The starting design was an 88-residue helical minibinder that lay against the DNA repair enzyme methylated-DNA--protein-cysteine methyltransferase, from the Terrabacteria group. All structures and outcomes described here were computed; none was measured.

Target: MTSFGLLESPVGVIGIESDGTAITRVTWTTSIPASGADTVLSAALEQLGAYFSGDLTTFDVPIDLGRQTPVTRAVLETLYETVGHGESITYGELAARSGTEVPARAIGSIMGANPIPLIVPCHRVVAGDGLGGYSGGAPGEGLATKRWLLEHEGVLPRSLF

Starting binder: MSERERKKELLRELVEEFKEEFFEDEEEGEEAKELLFVAGTQFIDYPEMKDDVLKEFEEFVLRDFFEGDPEKLERAKEKFREILEKLQ

In silico complex, binder last:
Amino acid sequence: MTSFGLLESPVGVIGIESDGTAITRVTWTTSIPASGADTVLSAALEQLGAYFSGDLTTFDVPIDLGRQTPVTRAVLETLYETVGHGESITYGELAARSGTEVPARAIGSIMGANPIPLIVPCHRVVAGDGLGGYSGGAPGEGLATKRWLLEHEGVLPRSLF
Amino acid sequence: MSERERKKELLRELVEEFKEEFFEDEEEGEEAKELLFVAGTQFIDYPEMKDDVLKEFEEFVLRDFFEGDPEKLERAKEKFREILEKLQ
């Protein structure tokens, strides 16, 4: 049974998908109406709300990345398990930490493939000389969303404007 | 030489051919070779995941390189599939 929930946030409307036992997708689309209900979805909606309010720094919901190539799974799991709220990591450092021996460019593609952004924190992966890219956020809003998330988490200093 | 090593040597030749066919810029072509070699090696080591390797590379690598040129994108996808078939 698949359930889908919507959450309004400072970075747009966020859709969350659950299979009844785990969160399987997070997305910025508004074209899929909310449907179904389950306790995992309810917990994820509550935790994401608390995250955006500044009241939660660690998510505690089951996730399922689905079917992934071994390299992509290793990188996403390393990111999820080792780069916490208020931290960041470069593309090259994540490649090395994951033990996959892929070039830093492959990390960028893998971040684009992340099915569960926010909870699996691809926004925390940055370039050595800047933010790098970001596929999350509303259309055209990716880098602004990434910057907002990093400022929200205290990785970047907050702009007064 | 092991079968894995033989397939990796073939893959090195195939990624060079792919670069020469699809890229005029040397630096961009070298990046594409590296990404294709990673994808091909995953297929060599996990052939049961062929469809997952195809989806990942086509959607998250080839589309990025050839956005705005749908004919070239489709030719690149076809070539990548042929490369994987040669590695079987």

The binder used its second and third helices and the loop between them. Its Gln42, Tyr46, Met49, Asp52 and Glu56 met the target's stretch from Arg67 to Thr72, while Leu35, Val38, Phe60 and Phe65 covered the region from Val102 to Ala113. The binder's Glu31 and Asp64 formed salt bridges with the target's Arg105. Each candidate was compared with the incumbent, the best design up to that point. Below, edited residues are the binder's and their contact partners are the target's.

The first candidate combined Gln42His and Met49Val. Gln42 had hydrogen-bonded to Thr69 and the Val71 backbone, and Met49 had rested on Arg67, Thr69 and Pro70. The predicted effect on binding was unfavorable. The binder could not be placed reliably, so neither edit could be singled out, though both replaced a flexible side chain with a stiffer one.

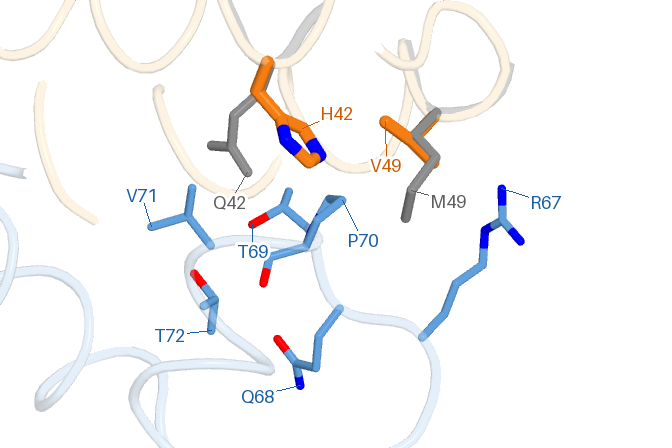
Gln42His and Met49Val, laid onto the earlier pose near target Arg67 to Thr72, with old side chains gray, new ones orange and target residues blue. These views use one predicted model apiece and draw its polar contacts as dashes; some don't hold up in repeat predictions, and the text doesn't count them.

Next came Phe60Val, replacing a ring that lay across Ser109, Gly112 and Ala113. With it introduced, predicted affinity fell. Again no dependable pose emerged, perhaps because this version of the interface relied on the ring's coverage.

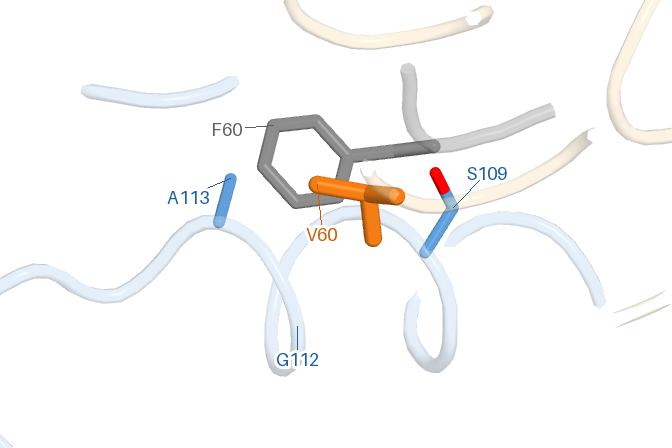
Phe60Val beside target Ser109, Gly112 and Ala113.

Val38Trp enlarged a helix 2 residue that had touched only Val102. It appeared to improve modelled binding and became the incumbent. The indole spread over Val71, Val102, Pro103 and Ala106, and covering this nonpolar patch probably outweighed the loss of the hydrogen bonds from the binder's Gln42.

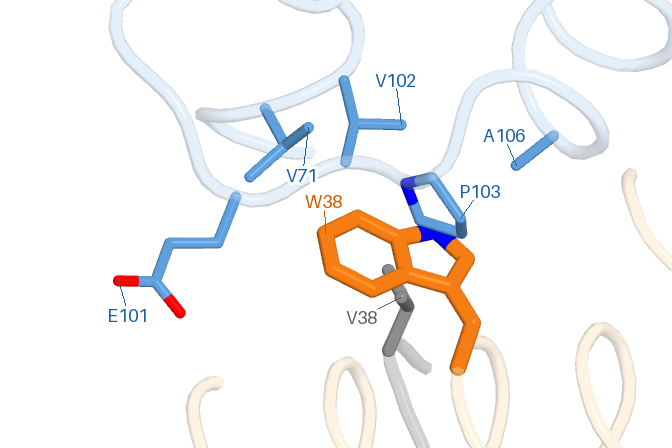
Val38Trp among target Val71, Glu101, Val102, Pro103 and Ala106.

Glu48Gln and Phe60Tyr were then made together. Glu48 had bonded to Arg67 through its own backbone, and Phe60 still covered Ser109, Gly112 and Ala113. The binder was predicted to hold on more loosely than the incumbent did. Both residues kept those contacts, and the tyrosine added a hydrogen bond to the Gly112 backbone. The contacts did not explain the decline, and the edits could not be separated.

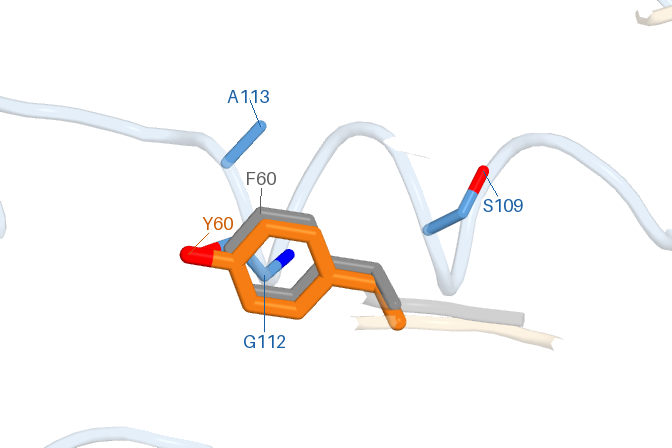
Phe60Tyr near target Ser109, Gly112 and Ala113.

Phe60Asn put a small amide in place of the same ring. Engineered into the incumbent, it roughly preserved predicted binding and was not retained. Asparagine still touched Ser109 and Gly112, though not Ala113, suggesting that an aromatic group was dispensable in this background.

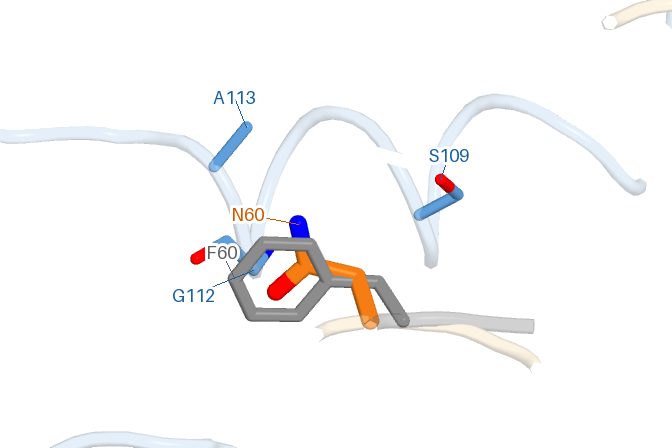
Phe60Asn with target Ser109, Gly112 and Ala113.

Another candidate paired Glu34Leu with Glu56Arg. Glu34 had only grazed Pro103, while Glu56 had leaned on Ala113. The computed effect on binding was unfavorable, and the pose became too uncertain to read. Together the edits made the binder more positive, which may have suited an arginine-bearing site poorly, but their separate effects were unresolved.

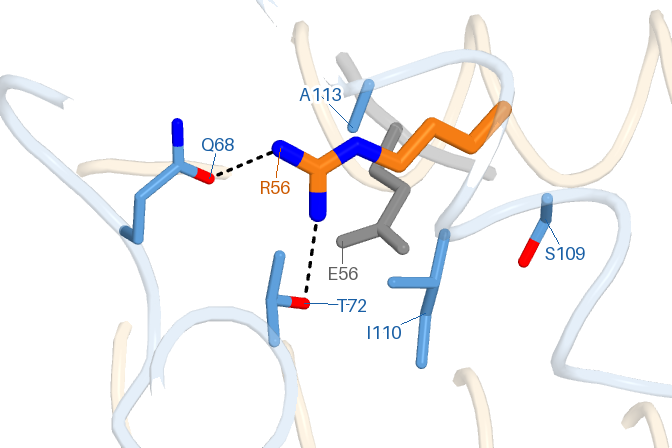
Glu56Arg near target Gln68, Thr72, Ser109, Ile110 and Ala113.

Phe60Asp placed a charge where the ring met Ser109, Gly112 and Ala113. Predicted affinity dropped. The aspartate made only glancing contact with these residues. Since the similarly sized asparagine had been tolerated, the likely problem was a carboxylate with no positive partner on this uncharged patch.

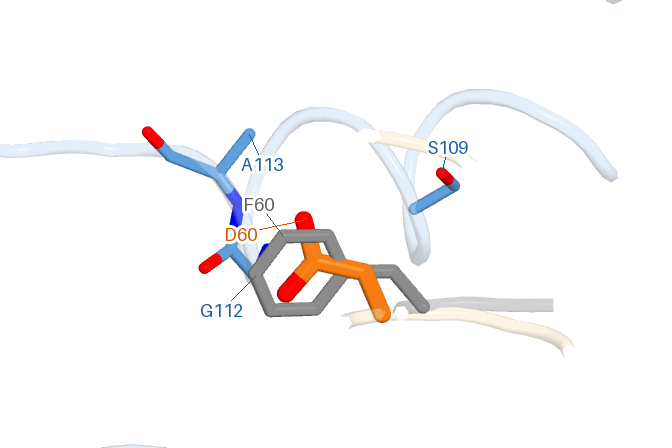
Phe60Asp opposite target Ser109, Gly112 and Ala113.

Asp52Asn neutralized a helix 3 residue that had packed against Arg67 and formed a salt bridge with it. The edit appeared to improve modelled binding greatly and was carried forward. Asn52 instead hydrogen-bonded to the Arg67 backbone. An amide can donate a hydrogen bond where a carboxylate cannot, and it costs less to strip of water, which may have been worth more than the ion pair.

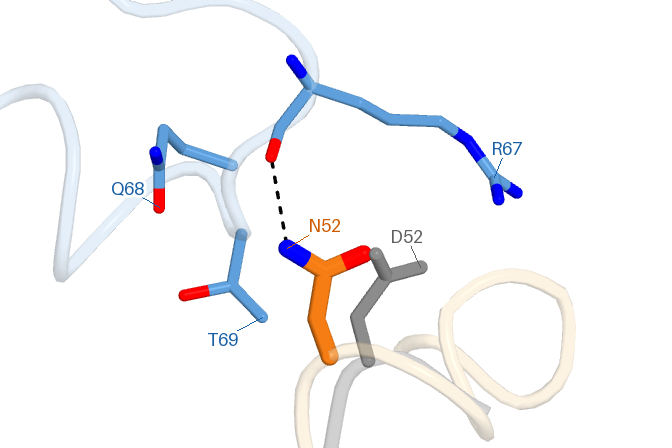
Asp52Asn alongside target Arg67, Gln68 and Thr69.

Glu56Ser shortened a side chain that now hydrogen-bonded to Thr72 and touched Ala113. Afterward, the binder was expected to grip far more loosely than the incumbent. Serine bonded to Ser109 but gave up both earlier contacts, and the binder's Trp38 lost touch with Glu101. In this setting, the new bond apparently did not make up for the glutamate's reach.

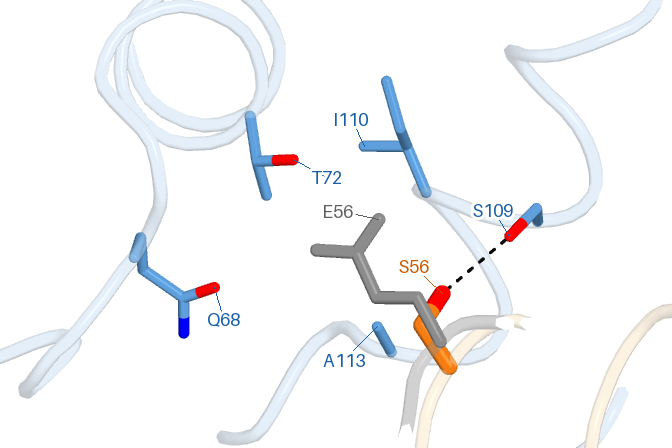
Glu56Ser amid target Gln68, Thr72, Ser109, Ile110 and Ala113.

Glu56Arg, this time alone, reversed the charge of that same partner of Thr72 and Ala113. It loosened predicted binding sharply. Arginine kept both contacts and added a hydrogen bond to Gln68, but the binder's Asn52 lost its bond to the Arg67 backbone, and Trp38 shifted from Val71 and Glu101 toward Ile110. The bulky cation seemed to be accommodated at the expense of other contacts.

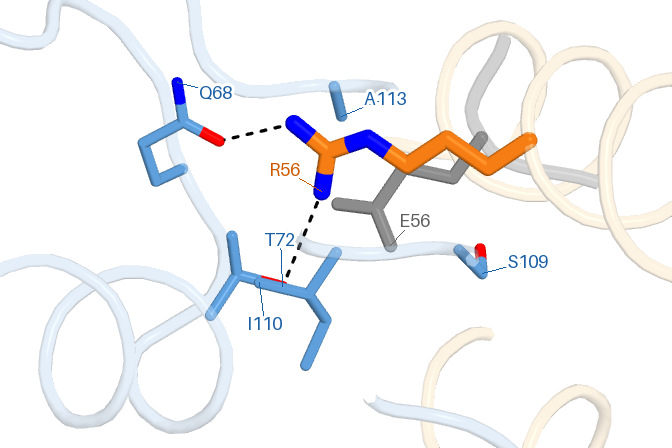
Glu56Arg amid target Gln68, Thr72, Ser109, Ile110 and Ala113.

Ala39Ile added bulk at a helix 2 position that had no lasting contact with the target. Its predicted effect was strongly unfavorable. Isoleucine did not reach the target either, yet the binder's Glu56 lost Thr72, Phe60 lost Ala113 and Trp38 lost Glu101. The larger side chain may have disturbed how the binder's helices fitted together.

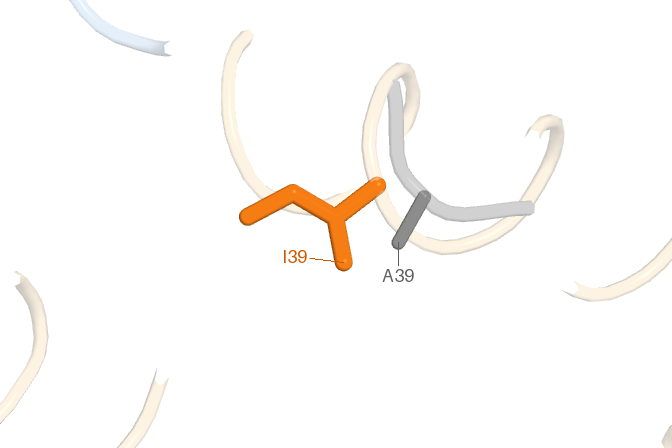
Ala39Ile, with no target residue close enough to be drawn.

Lys50Ala and Glu56Ser were then introduced as a pair. Lys50 had made no persistent target contact, and Glu56 still engaged Thr72 and Ala113. Predicted affinity rose, and this candidate became the incumbent. Ala50 merely brushed Thr69, but Ser56 now nestled against Ser109, Gly112 and Ala113 and bonded to the Ser109 backbone. The binder's Glu34 and Leu35 gained Pro103, and Trp38 traded Val71 and Glu101 for Ile110, although Glu34 lost a salt bridge to Arg105.

Because Glu56Ser alone had fared so poorly on the same incumbent, removing the lysine evidently changed what the serine could do, perhaps by letting helix 3 settle closer. Lys50Ala was never tested alone.

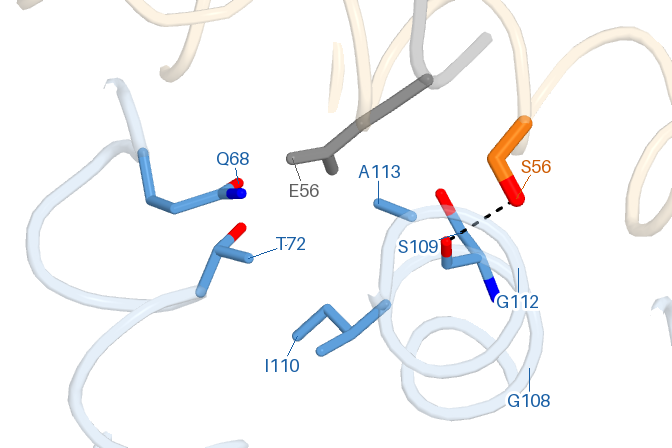
Glu56Ser near target Thr72, Gly108, Ser109, Ile110, Gly112 and Ala113.

Trp38Phe trimmed the ring that covered Val102, Pro103, Ala106 and Ile110. It appeared to impair modelled binding. Phenylalanine kept most of that patch and picked up Val71, but lost Ile110. Together with the earlier valine, this suggested that the site rewarded the breadth of an indole.

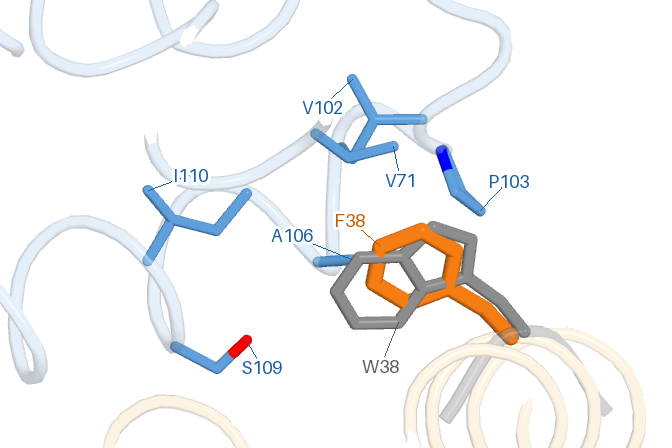
Trp38Phe among target Val71, Val102, Pro103, Ala106 and Ile110.

Phe60Val was tried again, now with the ring resting on Gly112 and Ser135. The binder was predicted to hold on more tightly than the incumbent did, and the edit was kept. Valine sat against Gly108, where the absence of a side chain allows a close approach. The same edit had hurt the starting design; plausibly, with Ser56 now covering Ser109, Gly112 and Ala113, a compact residue fitted better than the ring.

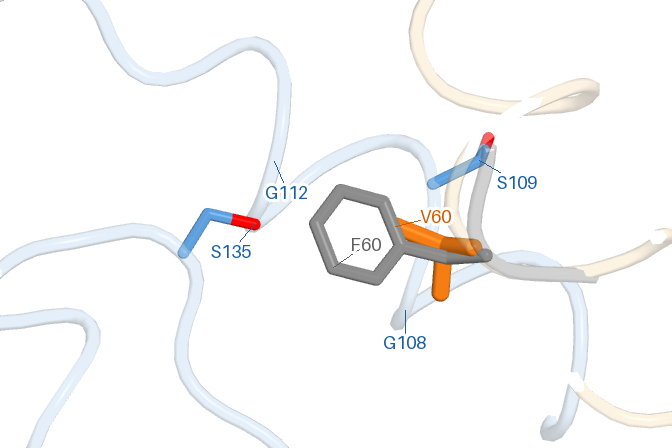
Phe60Val near target Gly108, Ser109, Gly112 and Ser135.

Glu48Asp shortened the loop residue whose backbone bonded to Arg67. Built into the incumbent, it left predicted binding about the same and was not adopted. The bond persisted, as was reasonable for a main-chain contact.

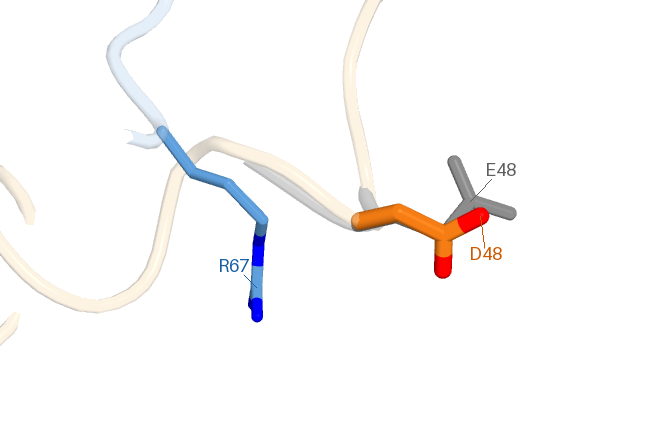
Glu48Asp next to target Arg67.

Val53Asp put a carboxylate on helix 3 where valine had packed against Ser109 and Ile110. The computed effect on binding was unfavorable. Aspartate hydrogen-bonded to Thr69 and Thr72 but abandoned the valine's contacts, while the binder's Gln42 lost its bond to Thr69 and Phe57 lost Ser109. The new bonds probably could not repay the cost of burying a charge and giving up nonpolar packing.

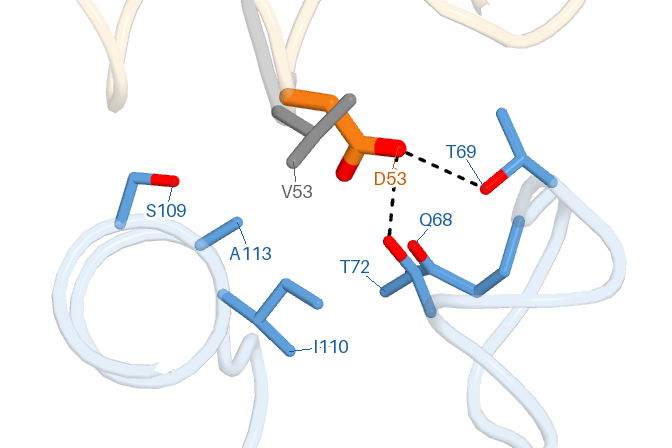
Val53Asp among target Thr69, Thr72, Ser109 and Ile110.

The best design overall carried Val38Trp, Lys50Ala, Asp52Asn, Glu56Ser and Phe60Val. It was predicted to bind far better than the start, with a confidently modelled interface.

Final binder: MSERERKKELLRELVEEFKEEFFEDEEEGEEAKELLFWAGTQFIDYPEMADNVLKSFEEVVLRDFFEGDPEKLERAKEKFREILEKLQ

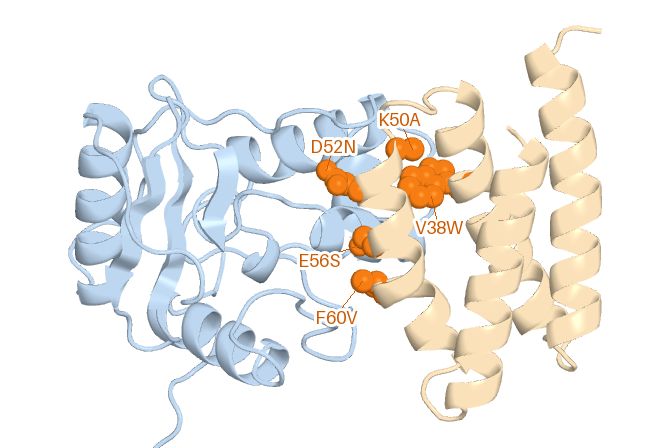
The final complex, with the target pale blue, the binder pale orange and the side chains that differ from the start as orange spheres.

For this target, the predictions favored a broad aromatic at binder position 38, with tryptophan covering Val102, Pro103, Ala106 and Ile110 and Leu35 packing alongside. They favored compact, uncharged side chains against the target helix from Gly108 to Ala113: Val53, Ser56 and Val60, accompanied by Phe57. Ser56 paid off only together with Ala50, and Val60 only in the later background. At position 52, a neutral amide was preferred to an acid.

The favored design also kept Glu31, Asp64 and Phe65 around the target's Arg105, and Gln42, Tyr46, Met49 and the backbone of residue 48 along Arg67 to Pro70, though most of these were never varied alone. The predictions argued against carboxylates at 53 or 60, arginine at 56, isoleucine's extra bulk at 39 and a smaller side chain at 38. They generally favored close, complementary packing over extra hydrogen bonds that displaced other contacts.